Designing a nanobody against a bacterial DUF4911 domain-containing protein

Target sequence: MPVPLPTIDDDALVWRRIRVPERDVGFVRGVLEASEGLACMFAEKGGDLMLVSPSSQEQRLDEVIDDLRVELGAIVTERGANGGRKREPSSDGHA

Starting nanobody sequence: DVQLQASGGGSVQAGGSLRLSCVASQNLSIFKLLGWYRQVPGSQRERVALIYKSFPFYAGSVEGRFTISRDNAKNSIYLQMNNLKPEDSAVYYCRAVRGVGYWGQGTQVTVSS

Predicted structure:
């Protein structure tokens, strides 16, 4: 749902909501702490995590999530609205 | 594909120590996520320790007693196991992850009381 404002430029944030076993939340936190500049983590109850990252780090974030999917059975339950990488007028506006 | 070969298992009395080693057939440095698992017959594999880059993480049952480490120059992953208990008896498997997971062949650890 585009209730959040549309992406205004390529430096917008991306986010991924993932679910991991609750006992593994500490591991995910440690991975992000070892991955300087990658993402901020917001933990909900029951291993429901929101990872928020600059769009410039999106590929790195997804690589980490892939490893978490493989190793922890992490499930991506929601992805951010940044799927469109249209370099629209906002990047022109920053020229 | 990477081949992983675990060794260093054996029999030890409770309170003793063992060091497990796992040698990778190719450059270990391309794997950021490595680990050790264990399995008792009739049960699922249980995670014992993971290491992401240089950050270790342990199952609660082994924290303070086990230490995971890696030596990229020797293409090796280690598990130092101290103060072993009979419930640590299992086949131990090393693991490397990069998009897909790879398992080593197991090494038996037997702890007698």
């Amino acid at each position: 749902m585009p209730v959040p404002l549309p992406t205004i430029d390529d430096d917008a944030l991306v986010w991924r909501r993932i679910r991991v076993p609750e006992r593994d939340v500490g591991f995910v936190r440690g991975v992000l702490e070892a991955s300087e500049g990658l993402a901020c983590m917001f933990a909900e109850k029951g291993g429901d995590l929101m990872l928020v990252s600059p769009s410039s780090q999106e590929q790195r974030l997804d690589e980490v999530i892939d490893d978490l999917r493989v190793e922890l059975g992490a499930i991506v339950t929601e992805r951010g609205a940044n799927g469109g990488r249209k370099r629209e007028p906002s990047s022109d506006g920053h020229a | 594909d990477v081949q992983l070969q675990a060794s260093g298992g054996g029999s030890v009395q409770a309170g003793g120590s063992l060091r497990l080693s796992c040698v990778a057939s190719q450059n270990l440095s391309i794997f950021k996520l490595l680990g050790w698992y264990r399995q008792v017959p009739g049960s699922q594999r249980e995670r014992v320790a993971l290491i992401y880059k240089s950050f270790p993480f342990y199952a609660g049952s082994v924290e303070g007693r086990f230490t995971i480490s890696r030596d990229n120059a020797k293409n090796s992953i280690y598990l130092q196991m101290n103060n072993l208990k009979p419930e640590d008896s299992a086949v131990y498997y090393c693991r490397a992850v990069r998009g897909v997971g790879y398992w080593g062949q197991g090494t038996q650890v037997t702890v007698s009381s």

The site on the DUF4911 protein is mostly helical. One stretch presents F27, G30, V31 and A34, a largely nonpolar surface, and another places V70 among the acidic E63, D67 and E71. Residues are numbered sequentially along each chain, without an antibody numbering scheme. All structures and all gains or losses in binding are computed predictions, with no measurement to confirm them. Each step makes a substitution in the running best, which at first is the starting nanobody.

1. Q: What does V97→S do in CDR3? A: The modelled interface deteriorates, so valine stays. Valine rests against target D67 and V70, whereas serine gives up both contacts for a hydrogen bond to target E71. That bond probably does not repay the lost packing.

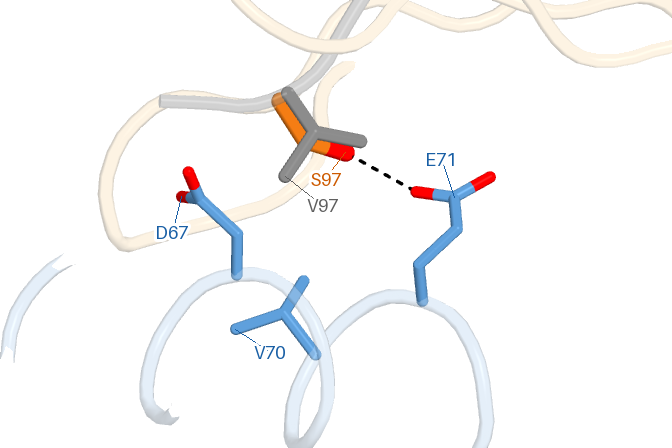
V97→S beside target D67, V70 and E71, with the old side chain gray, the new one orange and target residues blue. Dashes in these pictures mark polar contacts in a single prediction; the text goes by what most predictions agree on, which may be fewer bonds.

2. Q: How does K53→L fare in CDR2? A: It improves the modelled interface and joins the running best. Lysine donates a hydrogen bond to the backbone of target A34, but also puts a positive charge near target R60. Leucine only grazes A34, so the gain more likely comes from relieving repulsion than from new packing.

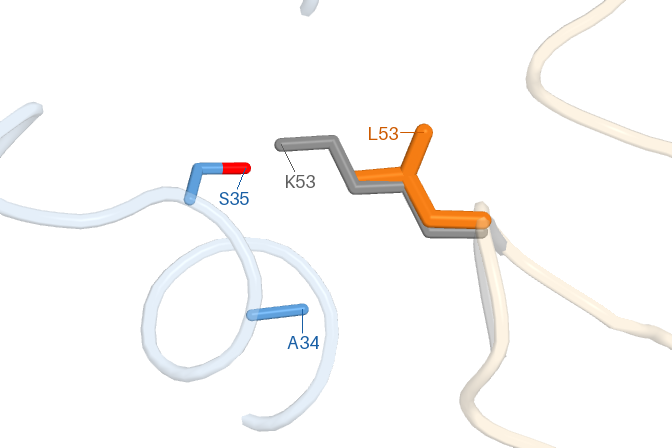
K53→L near target A34 and S35.

3. Q: What follows from V97→H in CDR3? A: The modelled interface deteriorates sharply, and valine is kept. Where valine lies against target D67 and V70, the histidine variant cannot be placed reliably at all. A bulky polar ring may not fit this space.

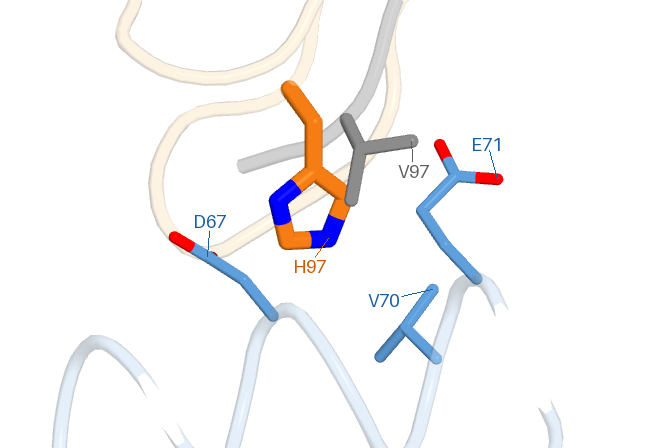
V97→H with target D67, V70 and E71.

4. Q: What is the effect of R95→H in CDR3? A: The modelled interface improves, and histidine is carried forward. Arginine packs against target E71 and forms a salt bridge with it, while histidine makes a hydrogen bond instead. The shorter side chain may be easier to accommodate, but the contacts alone do not explain the gain.

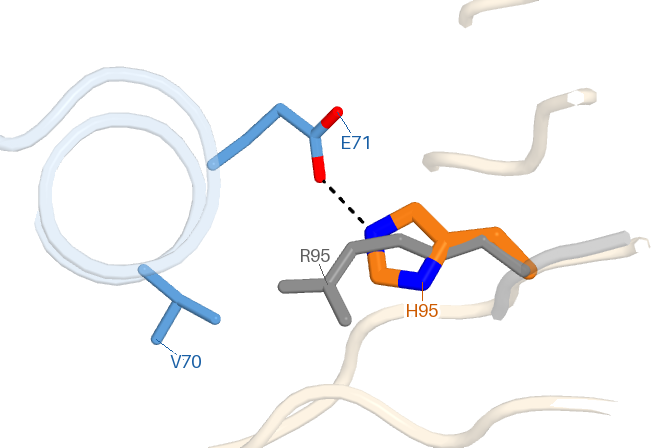
R95→H beside target V70 and E71.

5. Q: What happens with Y52→Q in CDR2? A: The modelled interface deteriorates greatly, so tyrosine remains. Its ring lies against target F27 and V31, and with glutamine no dependable binding arrangement emerges. A flexible amide is probably a poor match for this nonpolar patch.

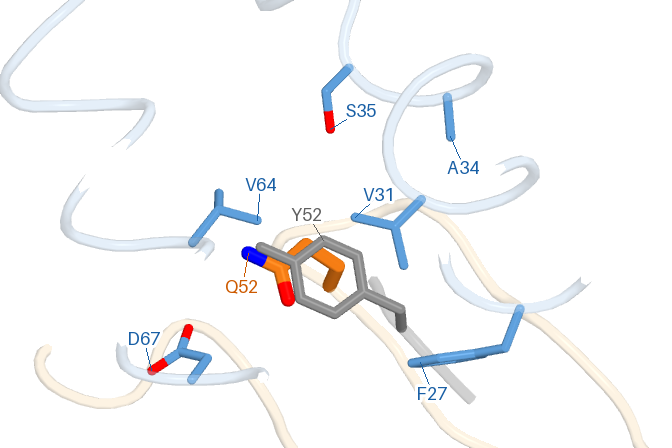
Y52→Q among target residues including F27, V31 and A34.

6. Q: What does L53→E change in CDR2? A: The modelled interface holds about level, and leucine stays. Leucine now packs against target A34, while glutamate finds no lasting partner. Binder L33 and Y52 lose contact with target F27, and binder F57 gains target V31. That neutral and acidic residues do about equally well supports the idea that lysine's charge is the drawback here.

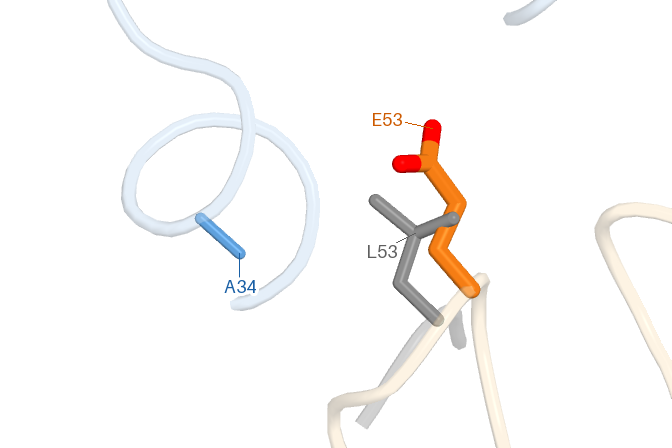
L53→E next to target A34.

7. Q: How does the design respond to V100→L in CDR3? A: The modelled interface is essentially unchanged, and valine is retained. Either side chain only brushes target V70, which suggests a peripheral position. Binder Y52 loses its contact with target F27 at no evident cost.

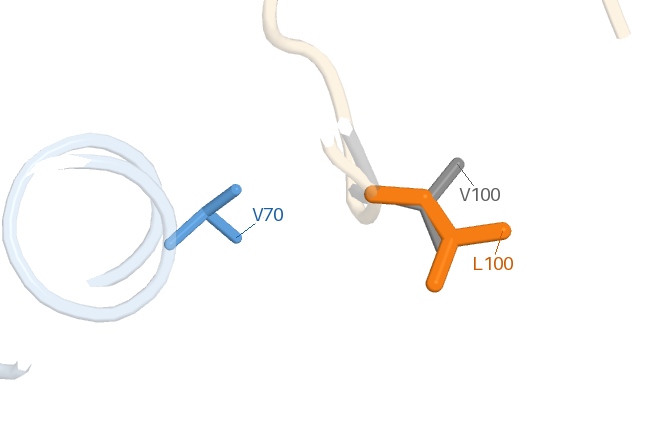
V100→L next to target V70.

8. Q: What comes of V97→I in CDR3? A: A large deterioration of the modelled interface leaves valine in place. Isoleucine keeps the packing against target D67 and V70 and adds E71. However, the backbone hydrogen bond of binder G99 moves from target R69 to D67, and binder Y52 trades target F27 for A34. One extra carbon may be enough to shift how the nanobody sits.

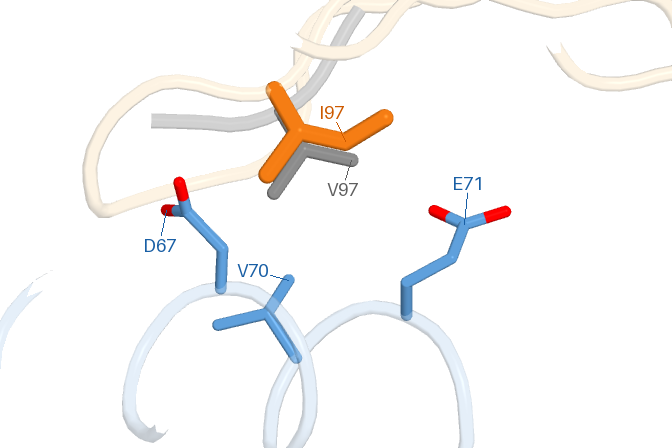
V97→I with target D67, V70 and E71.

9. Q: What does L50→R do in CDR2? A: The modelled interface improves, and arginine enters the running best. Leucine packs against target F27 and E71, whereas arginine keeps F27 and forms a salt bridge with E71. Its long hydrocarbon stem and charged tip plausibly suit a ring beside an acid. Around target E71, binder R47 gains a hydrogen bond to the backbone, while binder Y37 loses its packing and binder H95 its hydrogen bond.

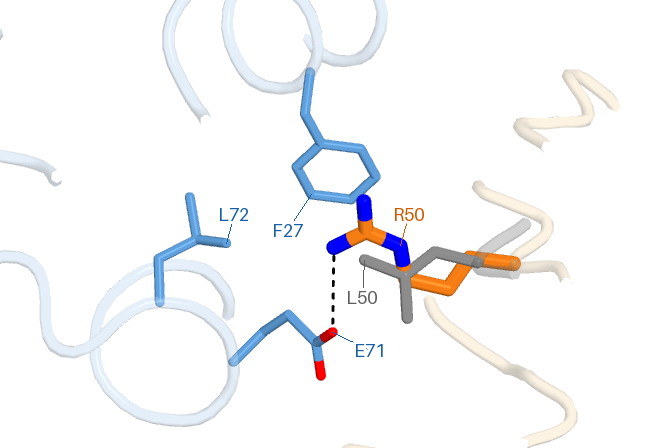
L50→R near target F27, E71 and L72.

10. Q: How does Y52→I fare in CDR2? A: The modelled interface deteriorates severely, and the substitution is dropped. Tyrosine rests on target V31, but the isoleucine variant has no trustworthy placement. Nonpolar character alone seems insufficient, so the ring's reach or flat shape may matter.

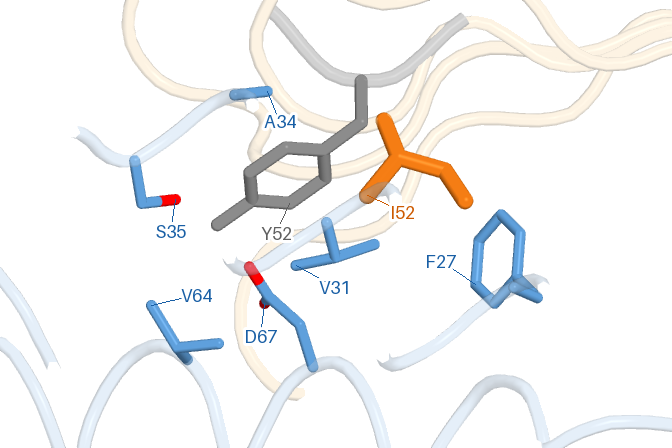
Y52→I laid onto the earlier design's pose, near target F27, V31 and A34.

11. Q: What is the effect of F57→M in CDR2? A: The modelled interface deteriorates, so phenylalanine stays. The ring covers target F27 and G30, while methionine touches only F27. Binder Y52 picks up target D67, binder F55 picks up target G30, and binder R47 is no longer close to the like-charged target R23. These shifts apparently do not compensate.

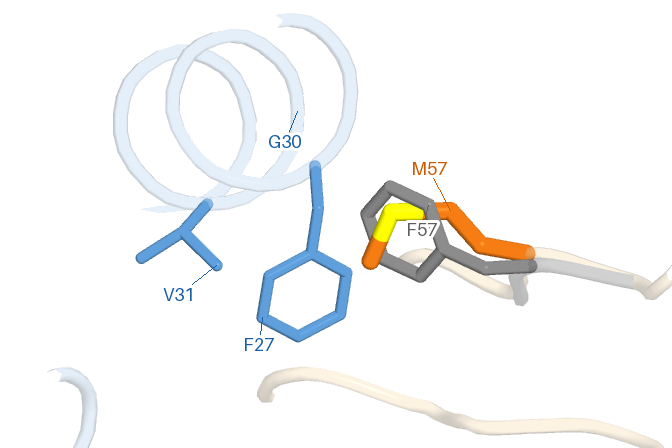
F57→M with target F27, G30 and V31.

12. Q: What happens with F57→D? A: The modelled interface comes out about the same, and the running best stands. Aspartate also keeps target F27 and loses G30. The salt bridge to target D24 passes from binder R47 to R50, and R47 leaves the vicinity of target R23. Binder Y52 gains contact with target F27 as binder L33 loses it. This rearrangement may offset the missing ring.

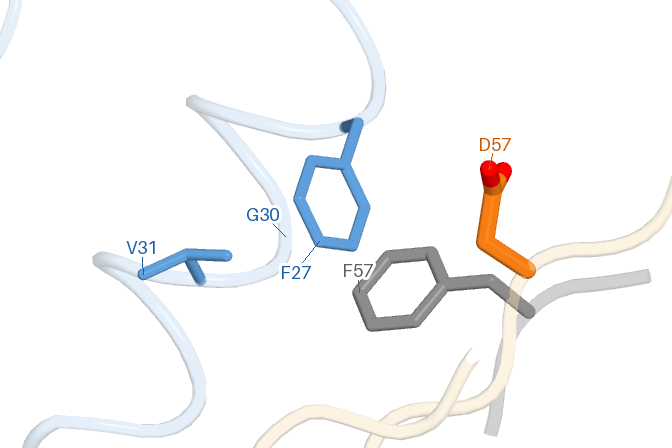
F57→D with target F27, G30 and V31.

13. Q: What follows from F57→W? A: There is little net change in the modelled interface, and phenylalanine is kept. Tryptophan holds target F27 but not G30. Binder Y52 gains target V64 and D67, and binder R50 packs against target E71. Meanwhile binder R47 loses its salt bridge to target D24, and binder F55 loses target A34. The contacts do not clearly explain why aspartate and tryptophan are tolerated when methionine is not.

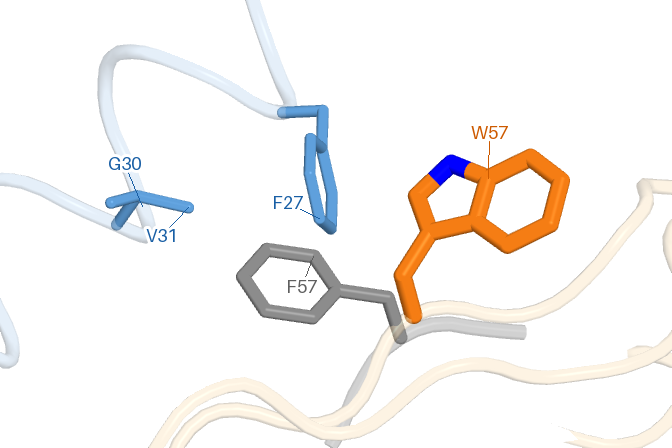
F57→W with target F27, G30 and V31.

14. Q: What does L33→K do in CDR1? A: The modelled interface deteriorates steeply, and leucine remains. Leucine packs against target F27 and E71. Lysine could in principle pair with that glutamate, yet no reliable complex is predicted, perhaps because burying a charge here is too costly.

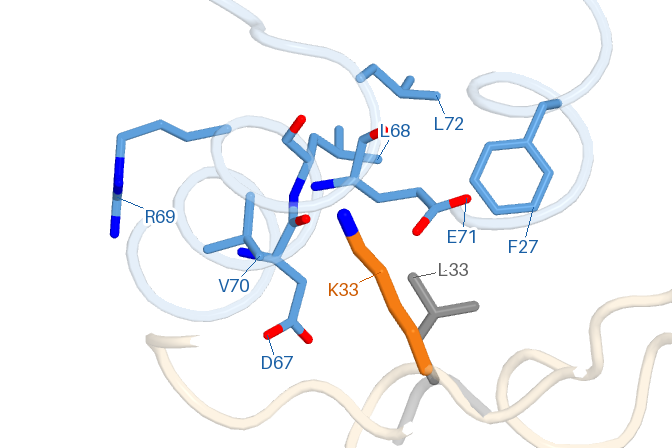
L33→K laid onto the earlier design's pose, near target F27, D67 and E71.

15. Q: How does the design respond to L33→E? A: Its modelled interface deteriorates greatly, so leucine stays. The packing against target F27 and E71 gives way to an uncertain placement. Nearby target acids may repel glutamate, but poor results with both charges point to a need for a nonpolar side chain.

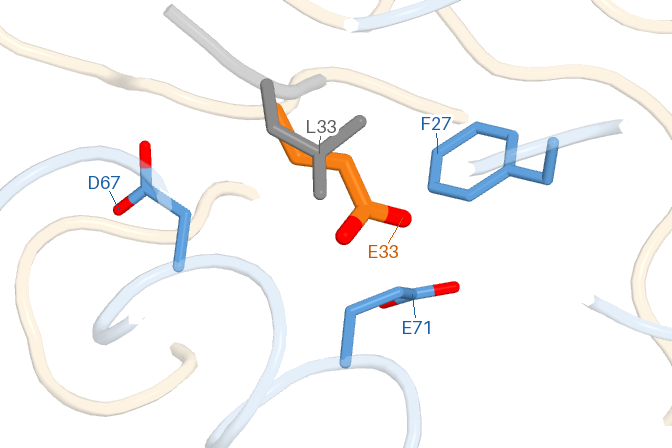
L33→E laid onto the earlier design's pose, beside target F27, D67 and E71.

16. Q: What comes of Y52→E in CDR2? A: The modelled interface deteriorates sharply, and tyrosine is retained. Tyrosine contacts target V31, whereas the glutamate variant settles into no convincing position. As with glutamine and isoleucine, loss of the aromatic ring is a likely cause.

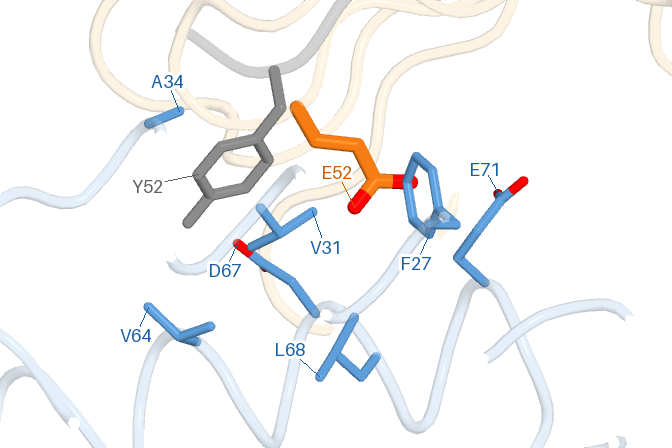
Y52→E laid onto the earlier design's pose, near target F27, V31 and D67.

The best design overall carries L50→R + K53→L + R95→H. Its modelled interface is confidently predicted and improves greatly on that of the starting nanobody.

Final sequence: DVQLQASGGGSVQAGGSLRLSCVASQNLSIFKLLGWYRQVPGSQRERVARIYLSFPFYAGSVEGRFTISRDNAKNSIYLQMNNLKPEDSAVYYCHAVRGVGYWGQGTQVTVSS

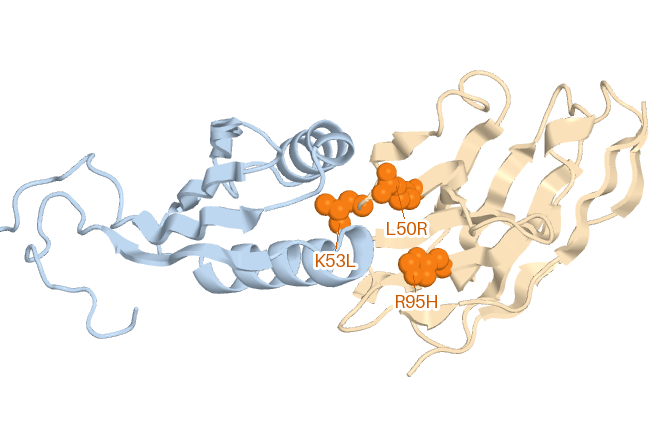
The whole final complex, with the target pale blue, the binder pale orange and side chains that differ from the start as orange spheres.

For this target, the predictions favor close packing on the nonpolar patch and around V70. They prefer leucine at binder position 33 against target F27 and E71, tyrosine at 52 against target V31, and a compact valine at 97 against target D67 and V70. Binder F55 and F57 extend the cover to target A34 and G30, although position 57 also tolerates aspartate or tryptophan.

Around target E71, the predictions favor arginine at binder position 50 and histidine over arginine at 95. Binder Y37 and R47 also engage that glutamate, and binder K32 pairs with target E63, though no step tests these three. Binder position 53 does better neutral or acidic. The choices the predictions disfavor are lysine at 53, a charge at 33, loss of the ring at 52, methionine at 57, and a larger or more polar side chain at 97.